Interviewer: The target is a hemerythrin-like domain-containing protein from Eubacteriales, and its helical site mixes leucines, a tryptophan and glycines with charged side chains. How does a binder cover the oily parts without burying polar groups that would rather stay in water? We start with an 86-residue minibinder.

Target sequence: MERNNEGAEPMINEMVRKHHQQIRRAIQELQEDVYQEQEVVNNQLWIALRIGTLTGILNVHLKYEDEQLYPYLLQHPREEVRAISKVFKKEMGDLSLIFESYKDKYLKKPDELVKNSSQFIIDTNSILYEISKRVEKEEHELFPLLD

Starting binder: MEPAVEALKEIKKSGLNSDSLKRMVEEALGVPESKIKSLYISAVVPDPPTLTLIIELEDDESESSYLMTIDLSNPDKYDYTLEKIS

Here is the predicted structure of the unmutated complex.
Amino acid sequence: MERNNEGAEPMINEMVRKHHQQIRRAIQELQEDVYQEQEVVNNQLWIALRIGTLTGILNVHLKYEDEQLYPYLLQHPREEVRAISKVFKKEMGDLSLIFESYKDKYLKKPDELVKNSSQFIIDTNSILYEISKRVEKEEHELFPLLD
Amino acid sequence: MEPAVEALKEIKKSGLNSDSLKRMVEEALGVPESKIKSLYISAVVPDPPTLTLIIELEDDESESSYLMTIDLSNPDKYDYTLEKIS
């Protein structure tokens, strides 16, 4: 009996925090490559691969949240937990759309980064900040609900 | 060490670049570069290390889109799959 209850929450908590470490590392590595126009121009494919890596890690994390985290939280006995979880899920959907729009703007053609490199740097720093802010918000406000 | 990070290092060492990636797509789809409307890296995922491309073809009446999934596990030969998604 205790094994079933303890197996779900600690496992979910461990996995989502592991995903967050991977996200932070991918963000840091992209920030190191995207800070000035000459680096963007010289490393277009590498930067696209870095953004693709962040995308892949985010997709794995979001799929895990949809399949494990939110089904648990949205059926929680306390209405307060369910209500908070609905808000977090909607906000993540909104952020996902913003990230897809960013990728559509800059990654659809091989030379787009060069064409708008200064704006690309600004927009990249903006989206990475928003993702980092969301990661921290989840750790401080959402994941403690697994306790 | 994360497999996706190691795969990216191997890609950089292998000399894979925008031109070689375009050639791979042209050969896989059987179309010249002029027929490719857009090509972008959609994702790089770990375990197994995989590169996912979304390719849109130029079409007079409808836009054809393809998902190309490239297995990065063997840098000597990149196996792939191709799926039409529109």

Designer: The binder presents its first helix and first strand to that surface. All the structures and binding changes here are a computer model's predictions, with nothing measured. Each design adds binder substitutions to the working design, the best one so far.

Interviewer: Binder I41, on the first strand, rests against target A48 and L49. What does I41->E do?

Designer: Computed binding goes down, and no reliable pose emerges. A carboxylate probably loses water against those nonpolar residues and gets little back. We keep the starting design.

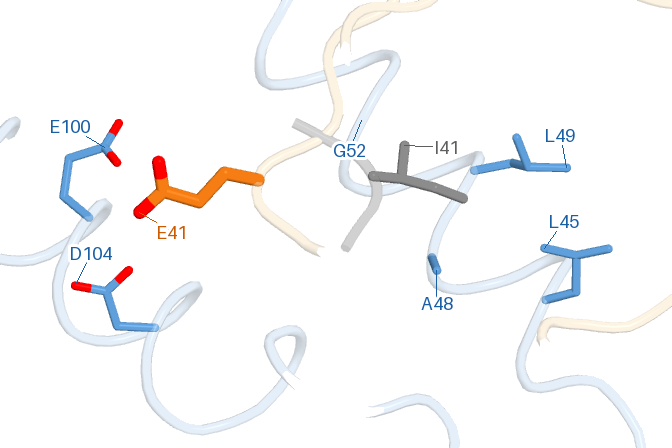
I41->E overlaid on the earlier pose near target A48 and L49, with the old side chain gray, the new orange and target residues blue. These views use one predicted model apiece and draw its polar contacts as dashes; the text counts only contacts that most of the models share.

Interviewer: What about V5->E with V44->A? V5, on the first helix, grazes target R25 and E29. V44, on the first strand, lies on target G52 and T53 and shares a backbone hydrogen bond with G52.

Designer: This design is predicted to bind more weakly, with no dependable pose. Alanine may cover too little, or glutamate may repel target E29; the pair doesn't separate these explanations.

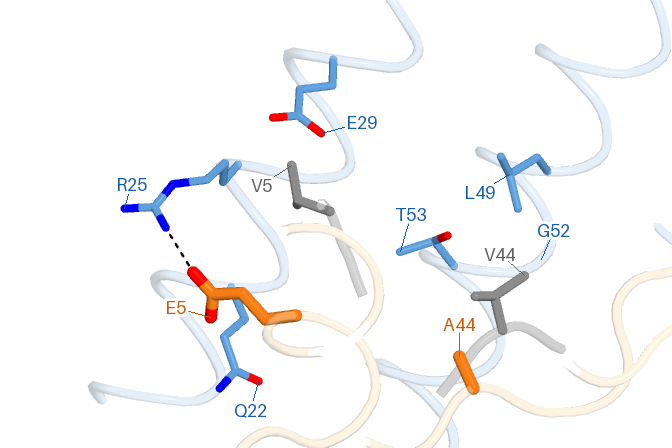
V5->E and V44->A near target R25, E29, G52 and T53.

Interviewer: And M1->N with I41->V? M1 has no lasting target contact, while I41 covers target A48 and L49.

Designer: The pair comes out ahead in the prediction and becomes the working design. V41 keeps both contacts, and N1 brushes target R25. A smaller hydrophobic side chain seems sufficient at 41, though either substitution could supply the gain.

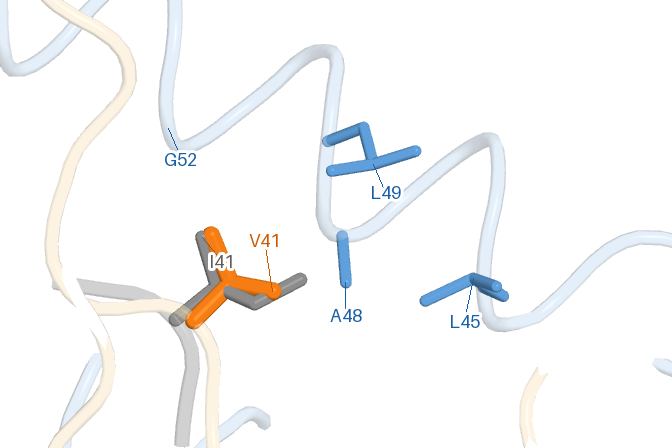
I41->V beside target A48 and L49.

Interviewer: E2, in the opening loop, leans on target Q22. How does E2->D fare?

Designer: Computed binding goes up, so D2 stays. It only skims target Q22, R25 and I57, but binder A4, L8 and I11 gain packing on target T53, R50 and L49, respectively. The shorter side chain may let the helix settle closer.

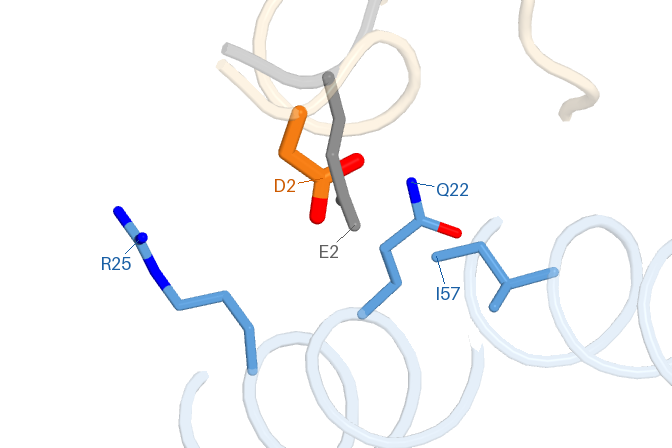
E2->D near target Q22, R25 and I57.

Interviewer: Take V44->S with P46->V. V44 sits on target G52 and T53, and loop residue P46 just reaches target V60.

Designer: That design falls far behind in the prediction and has no trustworthy pose. Serine offers less nonpolar surface, and removing proline may loosen the loop. Either could matter.

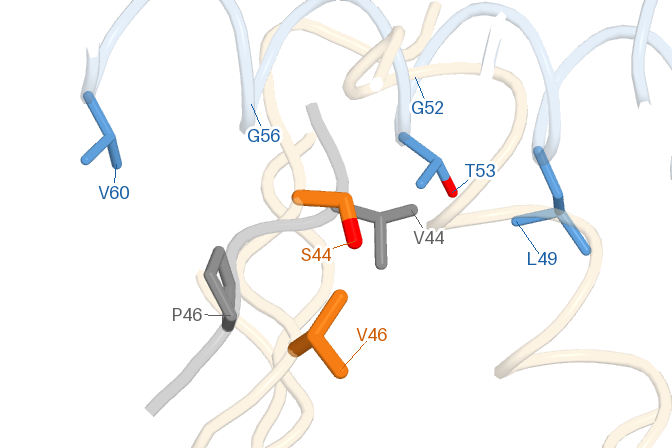
V44->S and P46->V overlaid on the earlier pose near target G52, T53 and V60.

Interviewer: Loop residue L16 makes no steady contact with the target. What happens with L16->T?

Designer: Computed binding is about level, so we keep leucine. T16 also stays off the target. Binder K9 and V45 pick up target W46 and G56, while the packing that arrived with D2 disappears, perhaps an even trade.

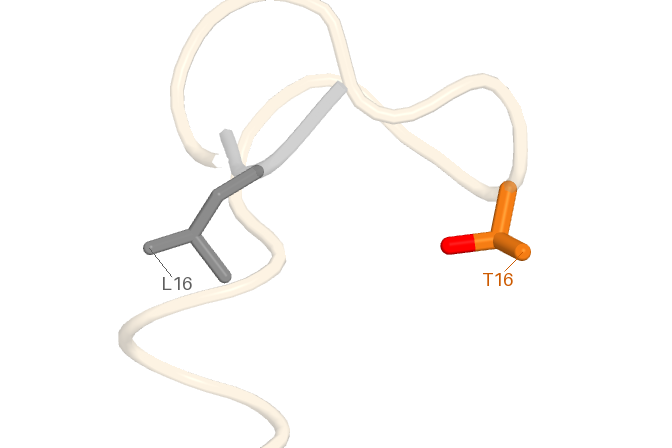
L16->T with the old binder overlaid on the new pose and no target residue close enough to draw.

Interviewer: On the helix, V5 grazes target R25 and E29, and I11 presses on target L49. What of V5->S with I11->M?

Designer: The design is predicted to bind more tightly, and both carry forward. S5 hydrogen-bonds to target E29, although M11 has no steady contact and binder A4 leaves target T53. A hydroxyl suits that charged edge, but the pairing leaves the credit uncertain.

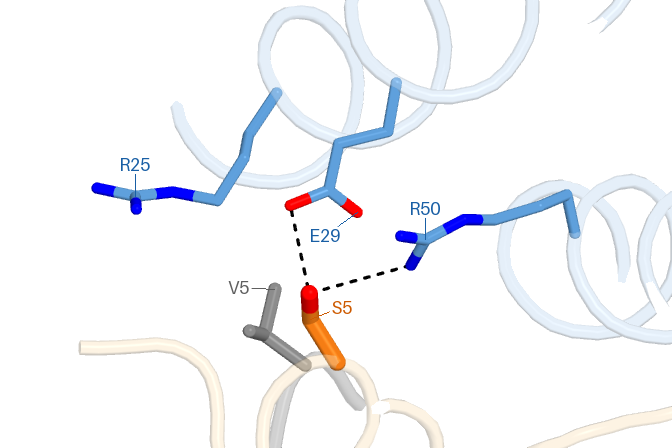
V5->S beside target R25, E29 and R50.

Interviewer: And K84->R, on the fourth strand, where lysine has no regular target contact?

Designer: The prediction is essentially unchanged. Arginine keeps the charge and finds no partner on the target either. K84 remains.

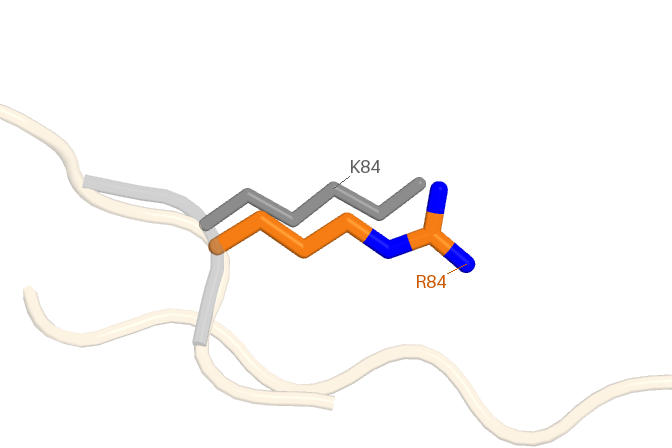
K84->R, with no target residue near enough to draw.

Interviewer: Consider L8->Y with V44->A. Helix residue L8 nestles against target W46 and L49, and V44 against target G52 and T53.

Designer: Computed binding goes down sharply, and the pose becomes uncertain. Tyrosine may crowd one hydrophobic contact while alanine underfills the other.

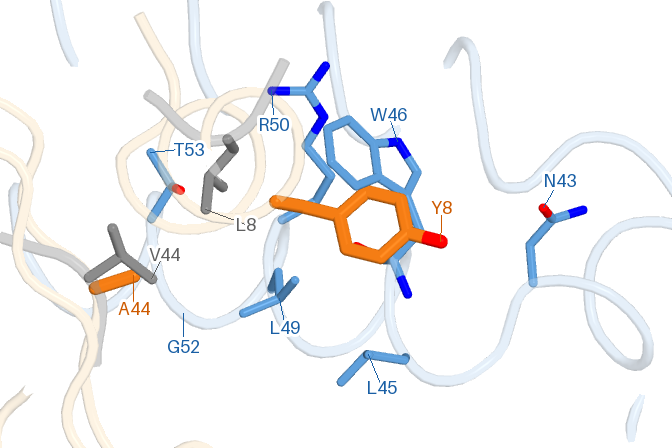
L8->Y and V44->A overlaid on the earlier pose near target W46, L49, G52 and T53.

Interviewer: What about D2->N with V44->S? D2 lightly touches target R25 and T53, and V44 holds its place on target G52 and T53.

Designer: It is predicted to bind far more weakly, without a convincing pose. Serine at 44 is again suspect, though removing a negative charge near target R25 could contribute.

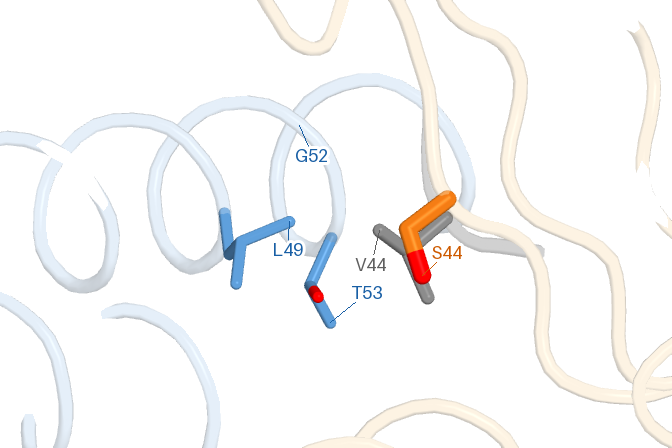
V44->S near target L49, G52 and T53.

Interviewer: On the first strand, Y40 lies against target L107 and K108, and V41 against target A48 and L49. How do Y40->G and V41->I do?

Designer: They come out far behind in the prediction. I41 keeps valine's contacts, but G40 hardly reaches target L107. Losing the ring, which can cover both a leucine and a lysine's hydrocarbon stem, is the likelier cause, though restoring isoleucine may also cost something.

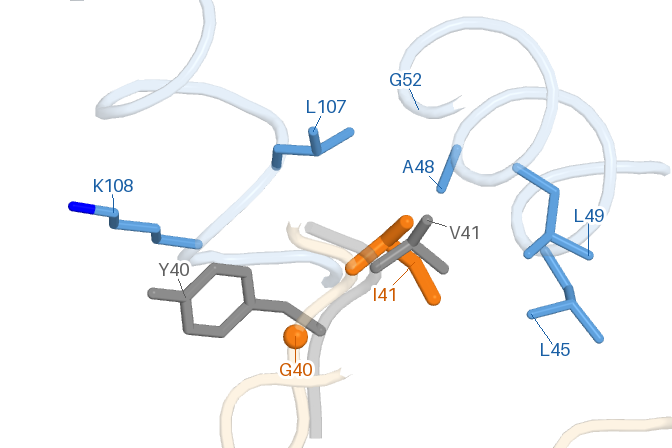
Y40->G and V41->I near target A48, L49, L107 and K108.

Interviewer: And L8->F with K9->Q? L8 meets target W46 and L49, while K9 only brushes target W46.

Designer: Computed binding goes down steeply. F8 retains both contacts and adds target R50, but Q9 has no steady contact and binder S5 loses its hydrogen bond to target E29. The ring may nudge the helix out of place, though K9->Q could share the blame.

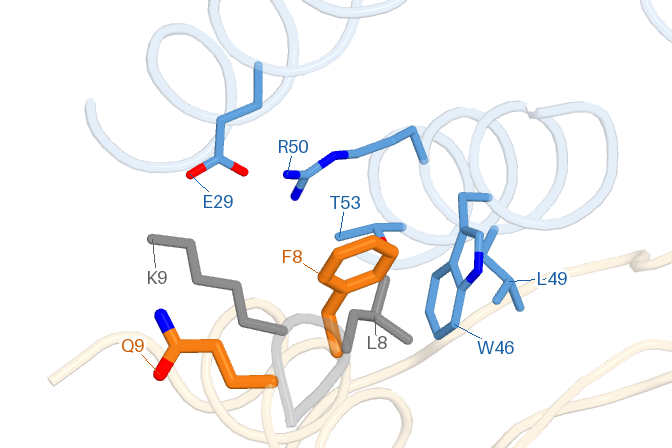
L8->F and K9->Q near target E29, W46, L49 and R50.

Interviewer: Suppose we pair L8->E, facing target W46 and L49, with Y40->W, facing target L107 and K108.

Designer: The design is predicted to bind much more weakly, and its placement is unreliable. Burying a charge at 8 is a plausible cause, so this says little about tryptophan at 40.

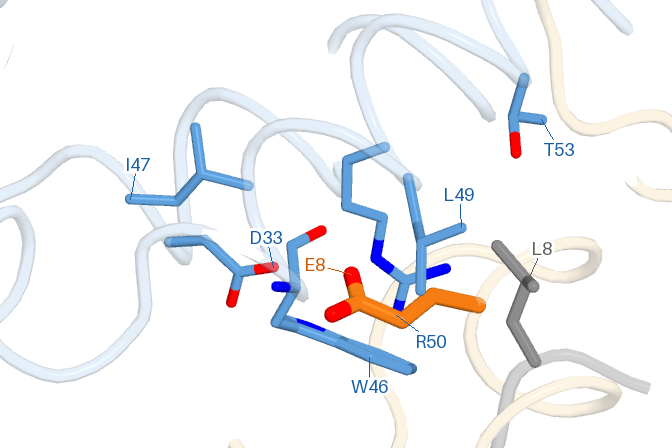
L8->E overlaid on the earlier pose near target W46, L49 and R50.

Interviewer: D2 skims target R25 and T53, and strand residue A43 skims target G52, T55 and G56. What do D2->M and A43->L give?

Designer: A large drop in computed binding, with no settled pose. Glycines let a partner approach the target's backbone closely, so leucine may lack room. The lost charge at 2 is another candidate.

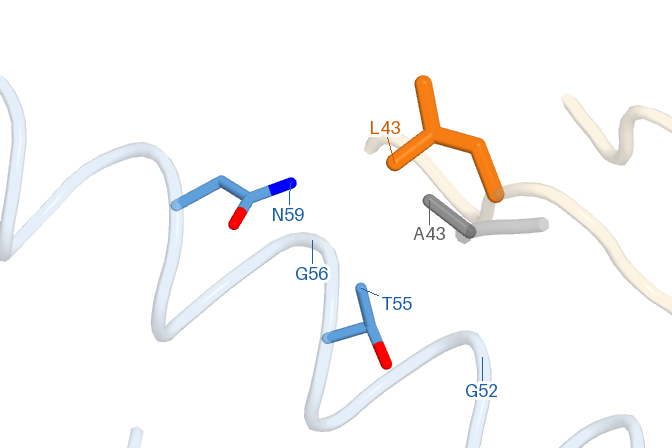
A43->L near target G52, T55 and G56.

Interviewer: What about L8->N alone, where leucine covers target W46 and L49?

Designer: It lands far behind in the prediction, with no credible pose. Here position 8 is isolated. Asparagine is close to leucine in size but polar, which suggests this patch needs hydrophobic cover.

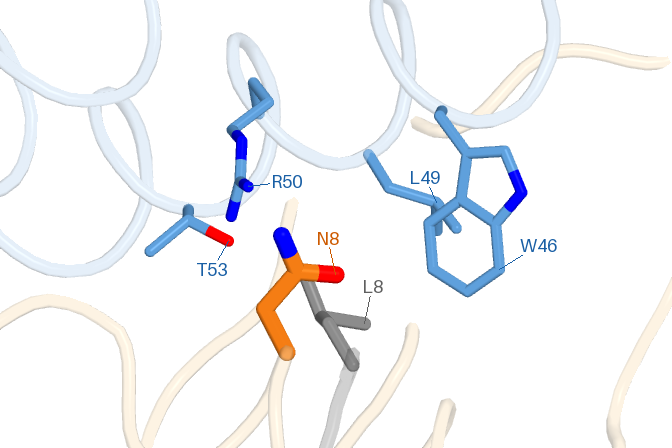
L8->N near target W46, L49, R50 and T53.

Interviewer: L82, on the fourth strand, has no sustained target contact. What does L82->A do?

Designer: Computed binding goes up, and this becomes the working design. A82 stays off the target, but binder L8 gains target T53 and binder L21 gains target L45. The effect seems indirect, and the contacts don't reveal how it travels.

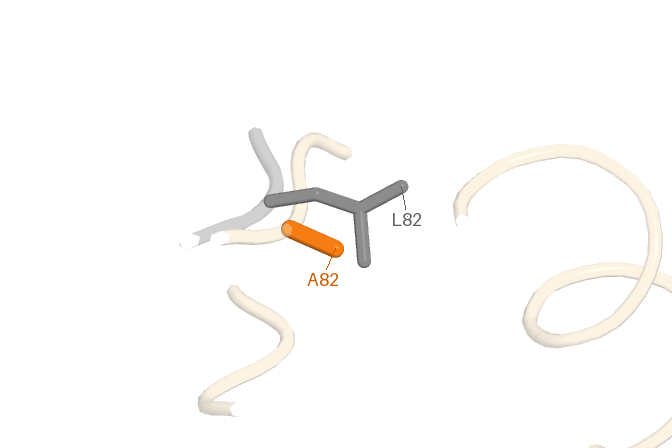
L82->A, with no target residue within drawing range.

Interviewer: And V44->T with M68->L? V44 rests on target G52 and T53; M68, on the third strand, has no steady target contact.

Designer: The pair is predicted to bind more weakly. The binder adopts a different pose, in which neither new residue holds a target contact. Threonine resembles valine in shape, so its hydroxyl may be unwelcome, though M68->L could play a part.

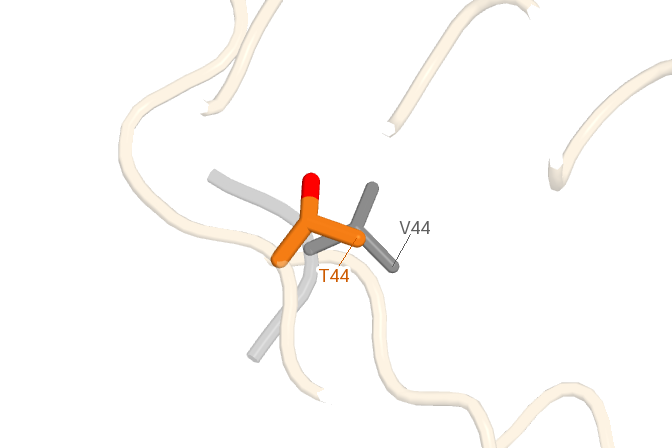
V44->T with the old binder overlaid on the new pose and no target residue close enough to draw.

Interviewer: L16 now grazes target L45 and W46, and strand residue S42 grazes target T55. How about L16->M with S42->E?

Designer: This design comes out ahead in the prediction, and we keep both. M16 just touches target W46, E42 just touches target T55, and binder A4 regains target T53. Such light contacts don't clearly explain the gain.

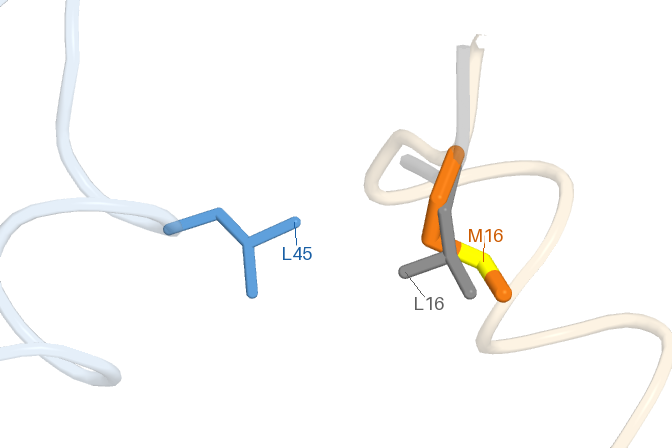
L16->M near target L45.

Interviewer: What about V44->I, at the site of the backbone bond to target G52 and the packing on G52 and T53?

Designer: Computed binding holds about steady. I44 preserves those interactions and also reaches target L49, so another branched hydrophobic residue appears to fit, with no clear benefit. V44 stays.

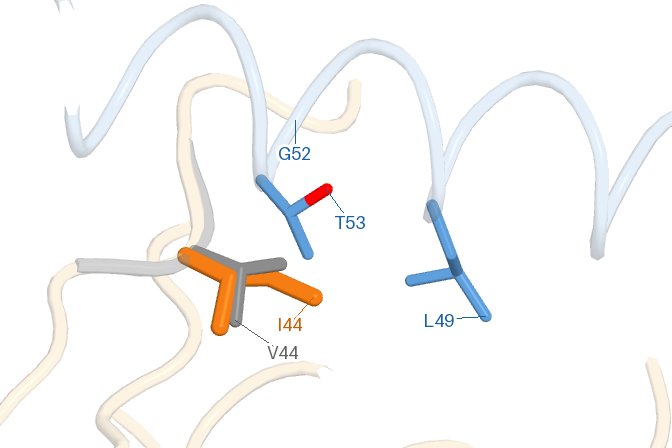
V44->I beside target L49, G52 and T53.

Interviewer: Which design is best overall?

Designer: The one carrying M1->N, E2->D, V5->S, I11->M, L16->M, I41->V, S42->E and L82->A. It is predicted to bind far more tightly than the start, with a confidently modelled interface.

Its sequence: NDPASEALKEMKKSGMNSDSLKRMVEEALGVPESKIKSLYVEAVVPDPPTLTLIIELEDDESESSYLMTIDLSNPDKYDYTAEKIS

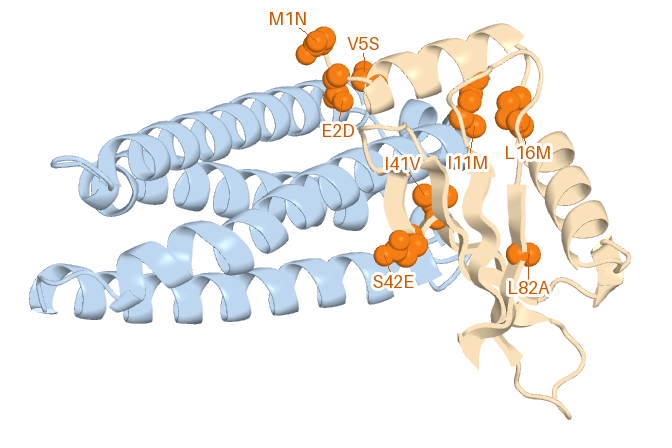
The final complex, with the target pale blue, the binder pale orange and side chains that differ from the start as orange spheres.

Interviewer: So what does this target want from a binder?

Designer: The predictions favor hydrophobic cover of modest size. Binder L8 ends up on target L49, R50 and T53, with V41 on target A48 and L49. Position 44 suits valine or isoleucine over target G52 and T53, alongside the backbone hydrogen bond. Binder M11 and K12 cover target W46, and binder L51 adds to the packing on target L49.

Around that center, they favor Y40 against target L107 and K108, a small A43 against target T55, P46 against target V60, a hydroxyl at 5 for target E29, and aspartate over glutamate at 2.

The clearest things to avoid are asparagine at 8 and glutamate at 41. On the weaker evidence of paired substitutions, the predictions also discourage rings or charge at 8, glycine at 40, bulk at 43, and small or polar residues at 44.